# Fitting a minibinder to a Clytia protein

The surface covered here is built around a helix that displays aromatic and other nonpolar side chains, bordered by loops, another helical stretch and a bit of strand. It belongs to a cnidarian restricted protein from Clytia hemisphaerica, and the sequence may represent just one domain.

The target sequence: ILIGDKLGSPTLPAEIPEDEFEMFLRLLKTFEPNLGGSILKRLYIKNNNTIPPVYSLQNITDVQLQDSTTTQKPSYKKWMTQTKQIHNLLHRAATIAREKQLMSDEITEKYLLS

The starting binder, a helical minibinder of 85 residues: SEKKRKRLLKKLKKAVKKLRKKLKKKGVSEKEIERKIKRIYDIFERADKKGIDIDIKVRFLKEAVDANDFEGVDMLLNYFALAAQ

Predicted structure:
Amino acid sequence: ILIGDKLGSPTLPAEIPEDEFEMFLRLLKTFEPNLGGSILKRLYIKNNNTIPPVYSLQNITDVQLQDSTTTQKPSYKKWMTQTKQIHNLLHRAATIAREKQLMSDEITEKYLLS
Amino acid sequence: SEKKRKRLLKKLKKAVKKLRKKLKKKGVSEKEIERKIKRIYDIFERADKKGIDIDIKVRFLKEAVDANDFEGVDMLLNYFALAAQ
């Protein structure tokens, strides 16, 4: 499957199963430590009320988009940058998981399609 | 408050009107423009009915339209649709 380099309309998944999300965090910490995979937790919060648990994409709020050290209002540009970074992190982590045969092509496809 | 809500809906309508004009100038088909506008209103109506504050969503949409960032408009709409409770 060829994945184009064109800017598309990236779509963040609404939910990520717990096992997949935690694998992505481990893979990014191990293989891409400079990307700061912990940023994924800025937009994804674990929901233990489902079986199995999932990490759910959060609604935009002023609090989610603010640095804890500033009082500046969230901006569109900052939101766009963070969203693109998170999409790229998920894409990179899914690529690593596929390359290492830790996830099937069927499962990784939802993260690799734009 | 109801007053704030009405102001935000008015701002949304203005942003959509501006988006329509800009997409027409870019050569986007009327069918595609109307589909995008319908999607915008569907997303914002759903959020409004659930009591979700739309202030940030309206502001970000306006900022993207003002900047001619049409890819950013699509990204916002995908996010708003997927992040809905």

Every structure and binding effect described here is computed, not measured.

The binder meets the target mainly through its third and fourth helices. In each round, a script makes substitutions in the parent sequence, meaning the best binder so far, and the variant is compared with that parent. Substitutions always refer to the binder.

## Round 1: Ala15→Val + Phe60→Met + Glu71→Asp + Met75→Asn

How would a binder carrying these substitutions fare against the parent sequence? Likely worse.

The binder's Phe60, on helix 3, lies against the target's Pro74, Ser75, Tyr76 and Trp79. Its Met75, on helix 4, rests on the target's Pro10, Met80 and Lys84. Losing a flat ring and a long nonpolar chain plausibly costs packing, while binder Ala15 and Glu71 have little or no contact to lose. The variant cannot be placed reliably on the target, so its new contacts are unknown.

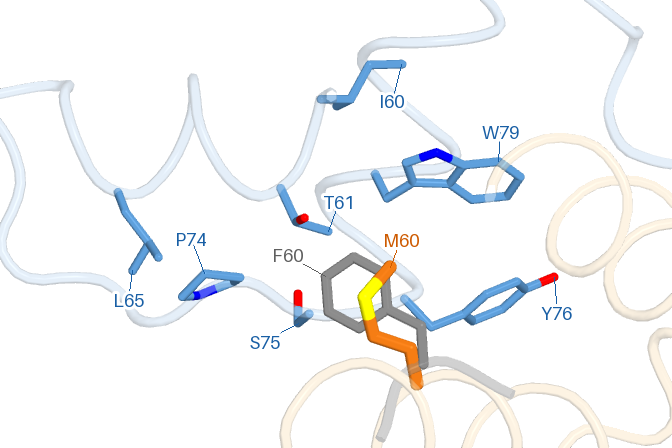
Phe60→Met near target Pro74, Tyr76 and Trp79, with the old side chain gray, the new one orange and target residues blue. These views use one predicted model apiece and draw its polar contacts as dashes; only those that persist from model to model count as bonds in the text.

## Round 2: Ala64→Val + Asp69→Glu + Leu76→Gln

What happens to binding with this combination? It is predicted to deteriorate sharply.

All three positions meet the target's Tyr76. The binder's Ala64 and Leu76 press against it, and its loop residue Asp69 makes a hydrogen bond to it. Extra bulk, a longer acid and a polar replacement for leucine could each disturb that fit, though no dependable model of the complex emerges to show which.

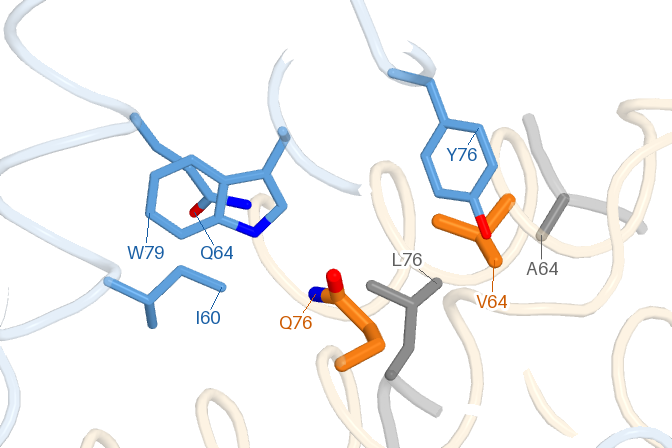
Leu76→Gln and Ala64→Val beside target Tyr76 and Trp79.

## Round 3: Glu63→Tyr + Met75→Gln

Would this pair strengthen the binder's grip? No, the predicted grip is far weaker.

The binder's Glu63 sits against target Tyr76, where another ring may be hard to accommodate. Glutamine approaches the length of binder Met75 but brings a polar amide to the target's Pro10 and Met80. Both explanations are inferences, since the variant's position is uncertain.

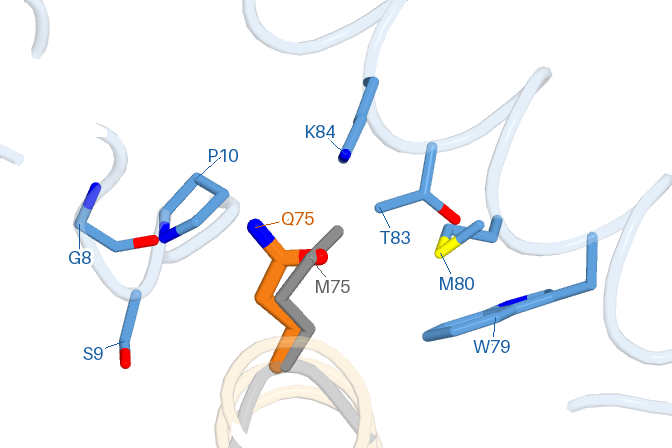
Met75→Gln near target Pro10, Met80 and Lys84, with the variant laid onto the parent's pose.

## Round 4: Phe60→Val + Tyr79→Met + Ala84→Leu

Would you expect these changes to destabilise the complex? Yes, it is likely much less stable.

The binder's Tyr79, on helix 4, nestles against target Leu57, Ile60 and Trp79 and forms a hydrogen bond to the backbone of target Gln58. Methionine offers neither ring nor hydroxyl, and valine is much smaller than binder Phe60. Binder Ala84 has no lasting contact. Losing both rings may be why no clear binding arrangement appears.

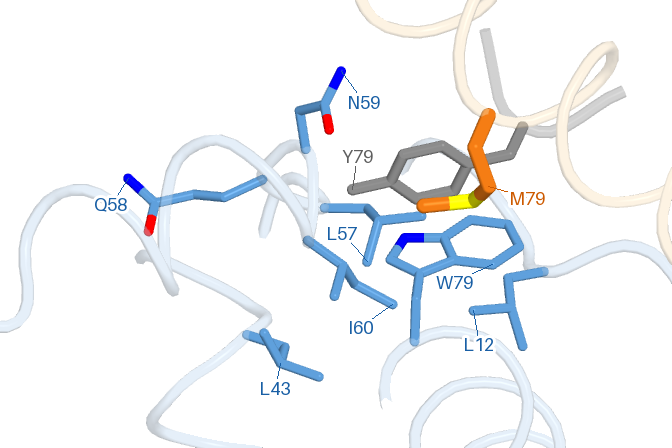
Tyr79→Met among target Leu57, Gln58, Ile60 and Trp79.

## Round 5: Phe60→Met + Tyr79→Ala

Is this pair worth making? Probably not, as binding is predicted to fall.

The same binder rings disappear, both of which touch the target's Trp79 in the parent, and the variant's placement is again unresolved. Alanine removes more than methionine does, yet the predicted loss is milder than in round 4. The parent's contacts do not explain that difference.

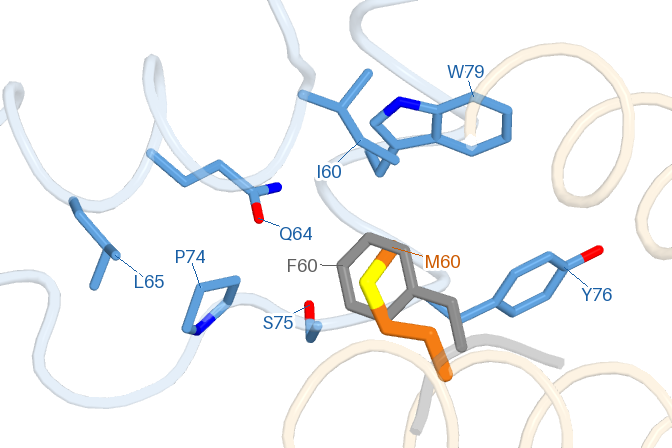
Phe60→Met beside target Ile60, Pro74, Tyr76 and Trp79.

## Round 6: Phe60→Val + Gly72→Leu + Asp74→His + Met75→Asp

Does this set help, hurt or make no difference? By prediction, it hurts badly.

Besides shrinking binder Phe60, it puts a short, charged side chain where binder Met75 covers target Met80. Burying a charge is generally costly. The binder's Gly72 and Asp74 only graze target Tyr76 and Ser9 respectively, and without a trustworthy structure the effect of enlarging them is unclear.

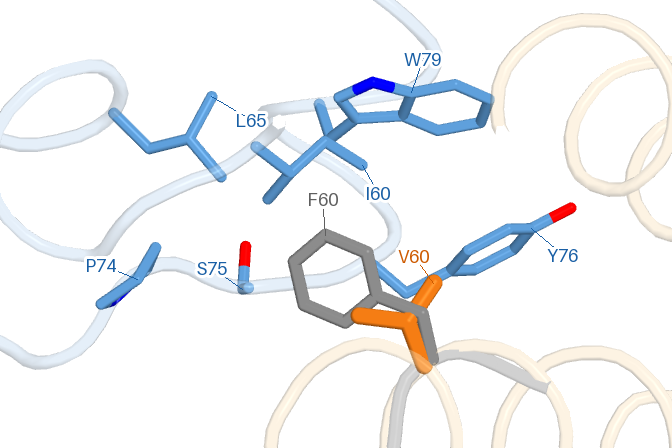
Phe60→Val near target Pro74, Tyr76 and Trp79, with the variant laid onto the parent's pose.

## Round 7: Phe60→Leu + Leu76→Ile

Were the binder to carry these two, how would it compare with its parent? Likely far worse.

Both binder positions lie against the target's Tyr76 and Trp79, and both stay hydrophobic, yet the variant finds no convincing fit. Shape therefore seems to matter. Leucine lacks phenylalanine's flat face, and isoleucine branches closer to the backbone than leucine does.

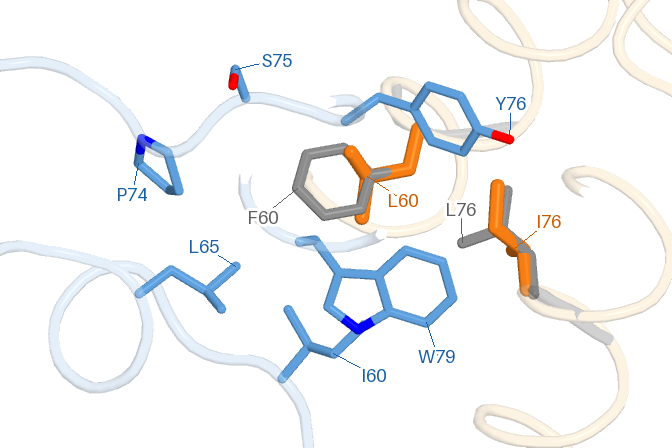
Phe60→Leu and Leu76→Ile beside target Tyr76 and Trp79, with the variant laid onto the parent's pose.

## Round 8: Ile56→Val + Asp69→Gly + Gly72→Ala + Leu76→Arg

What do these substitutions do to binding? It probably deteriorates a great deal.

Valine shortens binder Ile56, which leans on target Thr61. Glycine removes the side chain with which binder Asp69 bonds to target Tyr76, and arginine brings a long, charged chain to binder Leu76's aromatic surroundings. The complex is too uncertain to separate these effects from that of the small methyl added at binder position 72.

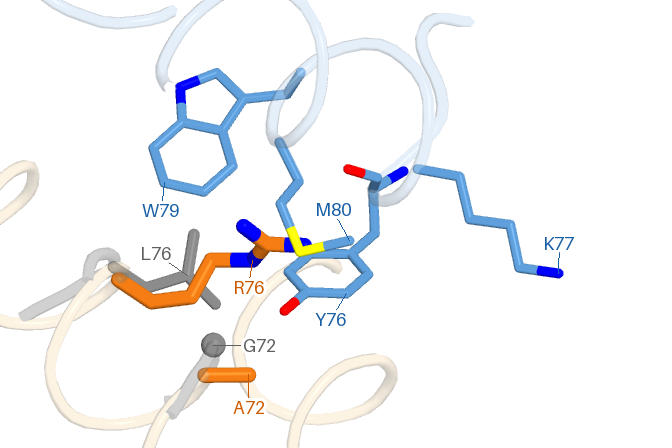
Leu76→Arg and Gly72→Ala near target Tyr76, Trp79 and Met80, with the variant laid onto the parent's pose.

## Round 9: Phe60→Trp + Glu71→Asp + Met75→Asn + Tyr79→Gln

Would this set tighten the hold on the target? No, it is expected to loosen it.

Tryptophan keeps binder position 60 aromatic but needs more room. Meanwhile, amides replace binder Met75 and Tyr79, which both cover nonpolar target surface, and the peripheral binder Glu71 gets shorter. Poorer packing is a reasonable guess, although the variant has no well-defined placement.

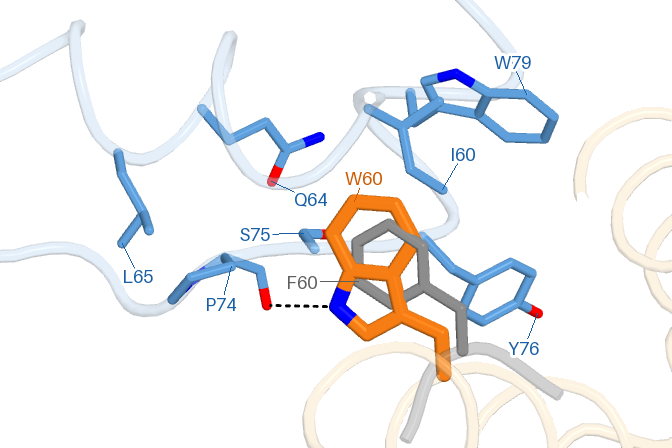
Phe60→Trp beside target Pro74, Ser75, Tyr76 and Trp79.

## Round 10: Asp53→Ser + Arg59→Leu

Should we expect this pair to destabilise the complex? No, the complex is likely stabilised.

The binder's Arg59, on helix 3, forms a hydrogen bond to the backbone of target Pro74, whereas leucine just brushes that proline. Binder loop position 53 makes no steady contact in either form.

Elsewhere, binder Tyr79 gains packing against target Thr11 and Thr83, and its hydrogen bond moves from the backbone of target Gln58 to that of Leu12. Binder Met75 lets go of target Pro10 and Lys84. This reseating may contribute, but the local contacts do not explain the gain. Both substitutions enter the parent sequence.

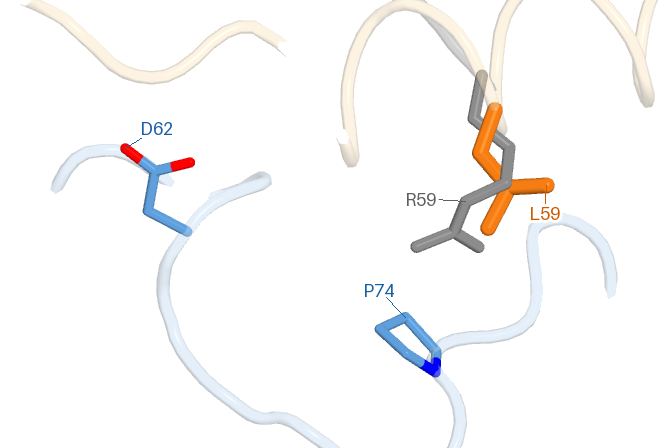
Arg59→Leu near target Asp62 and Pro74.

## Round 11: Lys57→Ser + Glu63→Tyr + Met75→Ile + Tyr79→Lys

Are these changes worth it? Probably not, with a steep fall in binding predicted.

In the new parent, binder Lys57 forms a hydrogen bond with target Thr61 and a salt bridge with Asp62, while binder Glu63 bonds to the backbone of target Tyr76. Serine and tyrosine are unlikely to preserve these links. Isoleucine also reshapes the contact with target Met80, and lysine puts charge where a ring lay against target Leu57, Ile60 and Trp79. No credible complex emerges.

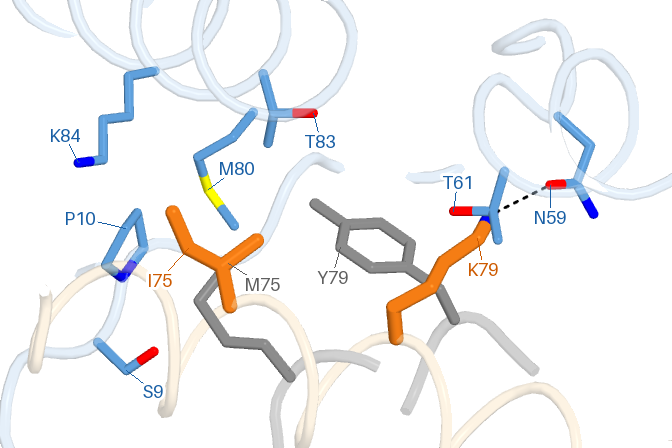
Tyr79→Lys and Met75→Ile with target Pro10, Asn59, Met80 and Thr83.

## Round 12: Leu76→Ile + Tyr79→Ser

Is this pair helpful, harmful or neutral? Very harmful, according to the prediction.

Serine keeps a hydroxyl but has neither the reach nor the ring of binder Tyr79, so it probably cannot bond to target Leu12 or cover the nearby nonpolar patch. Isoleucine again alters the shape facing target Tyr76 and Trp79. Where the variant would sit remains unsettled.

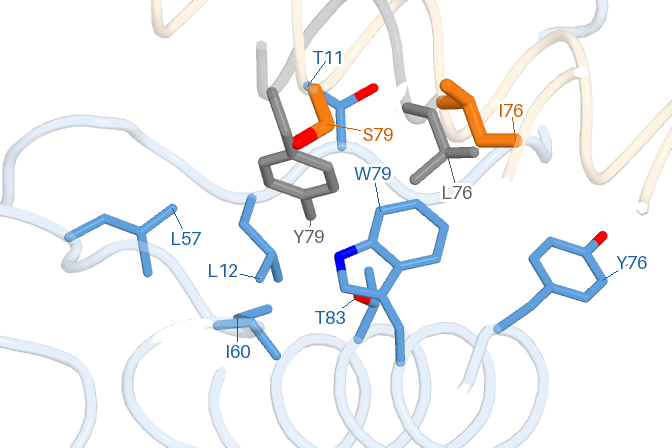
Tyr79→Ser and Leu76→Ile near target Leu12, Leu57, Tyr76 and Trp79.

## Round 13: Lys57→Glu + Phe60→Ile + Leu82→Phe + Ala83→Glu

How would this variant fare relative to the parent sequence? Likely much worse.

Reversing the charge at binder position 57 could turn attraction to target Asp62 into repulsion, and isoleucine removes the ring at binder position 60. The binder's Leu82 and Ala83, which touch target Ala14 and Asn59 respectively, both grow. With no reliable docking, the loss cannot be pinned on any one change.

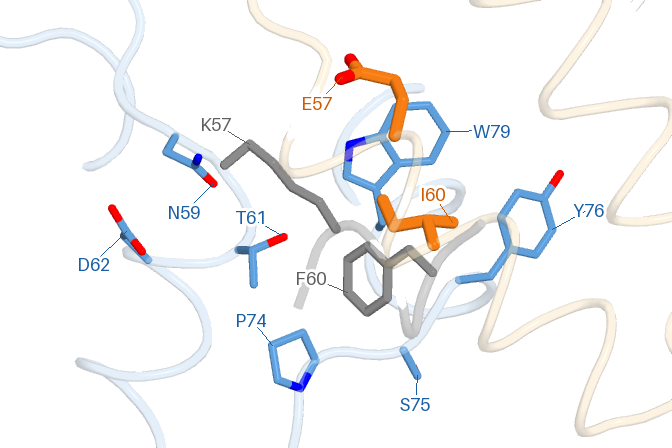
Phe60→Ile and Lys57→Glu near target Thr61, Asp62, Tyr76 and Trp79.

## Round 14: Glu63→Ile + Asn78→Trp

How does binding respond to this pair? It probably drops steeply.

Isoleucine's side chain cannot make binder Glu63's hydrogen bond to the backbone of target Tyr76. On helix 4, tryptophan may crowd the spot where binder Asn78 touches target Thr11. The variant cannot be positioned with enough certainty to check either idea.

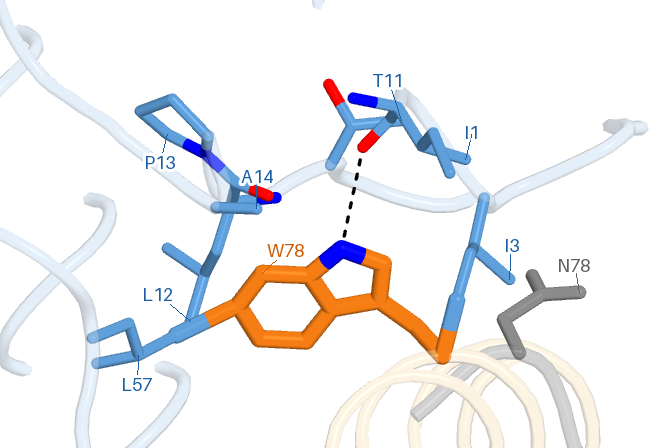
Asn78→Trp near target Ile1, Thr11, Leu12 and Pro13.

## Round 15: Leu9→Phe + Glu63→Gln + Gly72→Ala

Would these substitutions strengthen the grip? Yes, the predicted binding is stronger.

Binder Gln63 keeps glutamate's packing and backbone hydrogen bond with target Tyr76 and adds a bond to the backbone of target Pro74. An amide can donate as well as accept, which may suit this site better than the tyrosine or isoleucine tried earlier. Binder Ala72 rests on target Tyr76, which glycine only skimmed, and alanine generally favors a helix. Its presence in round 8 suggests that the accompanying changes drove that loss.

Binder position 9, on helix 1, stays off the interface. Binder Phe80 trades target Thr61 for Ile60, while binder Phe60 leaves target Thr61 and binder Asn78 leaves target Thr11. The three substitutions share the credit and are carried forward.

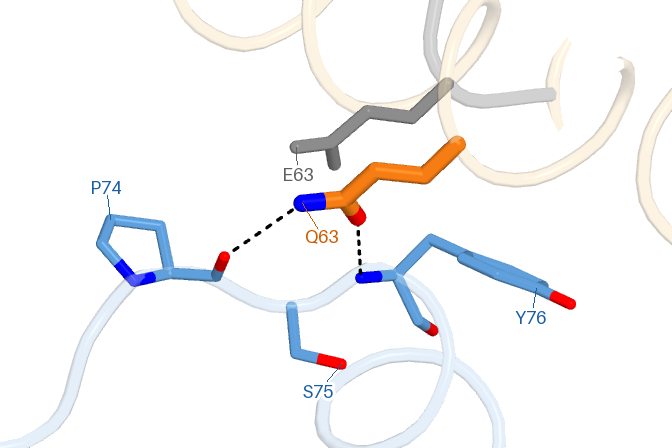
Glu63→Gln beside target Pro74, Ser75 and Tyr76.

## Round 16: Phe60→Trp + Met75→Glu

Is this pair likely to destabilise the complex? Yes, the prediction is a large loss of stability.

Binder Phe60 is now surrounded by target Ile60, Gln64, Pro74, Ser75, Tyr76 and Trp79, so a larger ring may not fit. Glutamate brings charge to binder Met75's contact with target Met80. The modelling yields no firm placement to distinguish the two.

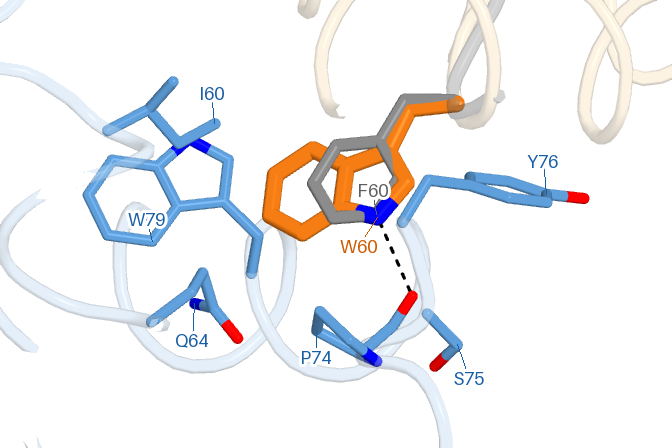
Phe60→Trp among target Ile60, Gln64, Pro74, Tyr76 and Trp79.

## Round 17: Lys36→Leu + Lys57→Arg + Asn68→Arg + Phe70→Tyr

Is this set worth making? Probably, yes. A large gain in binding is predicted.

Binder Tyr70, on helix 4, reaches target Leu2, whereas phenylalanine had no steady partner. Binder Lys57 by now only grazes target Thr61, and arginine makes similarly light contact with target Asn59 and Ile60. Binder positions 36, on helix 2, and 68, in a loop, remain without lasting contacts.

The binder also shifts on the target. Its Glu71 now lies against target Met80 and forms a salt bridge with Lys84, and its Ile56 meets target Ile60. Binder Tyr79 gives up target Thr11 and the hydrogen bond to Leu12. The gain may come from this new seating, though no single substitution can be credited. All four join the parent sequence.

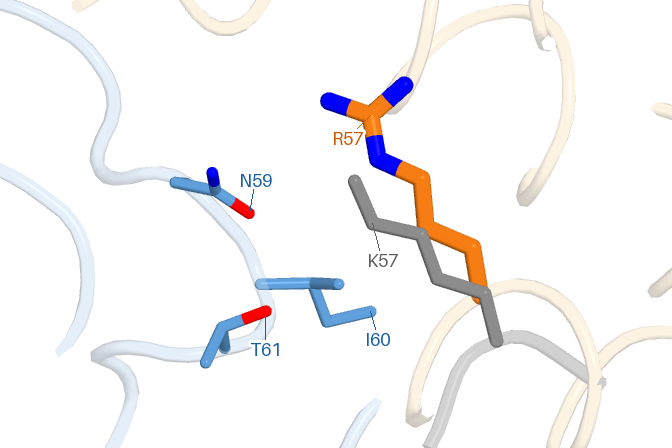
Lys57→Arg near target Asn59, Ile60 and Thr61.

## Round 18: Leu36→Tyr + Glu71→Lys + Ala72→Met

Do these changes help, hurt or leave binding level? They are predicted to hurt severely.

Lysine replaces binder Glu71's salt bridge partner for target Lys84 with a like charge. Methionine may overfill the space where binder Ala72 meets target Tyr76 and Met80, consistent with the leucine variant in round 6. Binder Leu36 has no stable contact to lose. These remain inferences, because the variant's binding position is unclear.

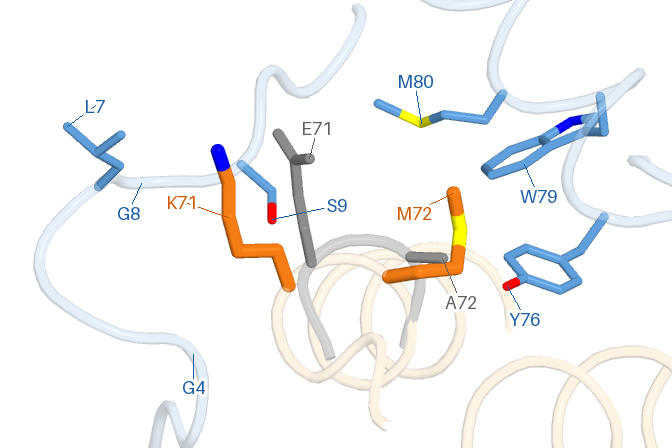
Glu71→Lys and Ala72→Met near target Ser9, Tyr76 and Met80.

## The final design

The best design comes from round 17. It has a confidently modelled interface and is predicted to bind far better than the start. It carries Leu9→Phe + Lys36→Leu + Asp53→Ser + Lys57→Arg + Arg59→Leu + Glu63→Gln + Asn68→Arg + Phe70→Tyr + Gly72→Ala.

Its sequence: SEKKRKRLFKKLKKAVKKLRKKLKKKGVSEKEIERLIKRIYDIFERADKKGISIDIRVLFLKQAVDARDYEAVDMLLNYFALAAQ

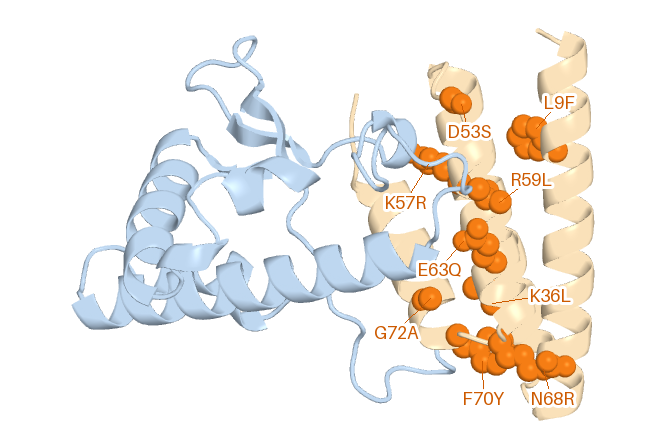
The whole final complex, with the target pale blue, the binder pale orange and side chains that differ from the start as orange spheres.

## What this target wants from a binder

The predictions favor a closely shaped nonpolar core over the target's Ile60, Tyr76, Trp79 and Met80. On the binder, that means phenylalanine at 60, methionine at 75, leucine at 76 and tyrosine at 79, which in the final model again bonds to the backbone of target Gln58. Every variant altering one of these fares worse, though always alongside other substitutions.

Around that core, the predictions favor a binder amide at 63 for the backbone of target Pro74 and Tyr76, aspartate at 69 and small alanines at 64 and 72 for target Tyr76, and glutamate at 71 for target Lys84. Binder Tyr70 and Leu59 add nonpolar contact at the edges, with target Leu2 and Pro74 respectively.

They argue against polar or charged residues in the binder's core, bulk at its position 72 and a positive charge at its position 71. Even conservative hydrophobic swaps in the core look risky, so the periphery is the more promising place to make changes.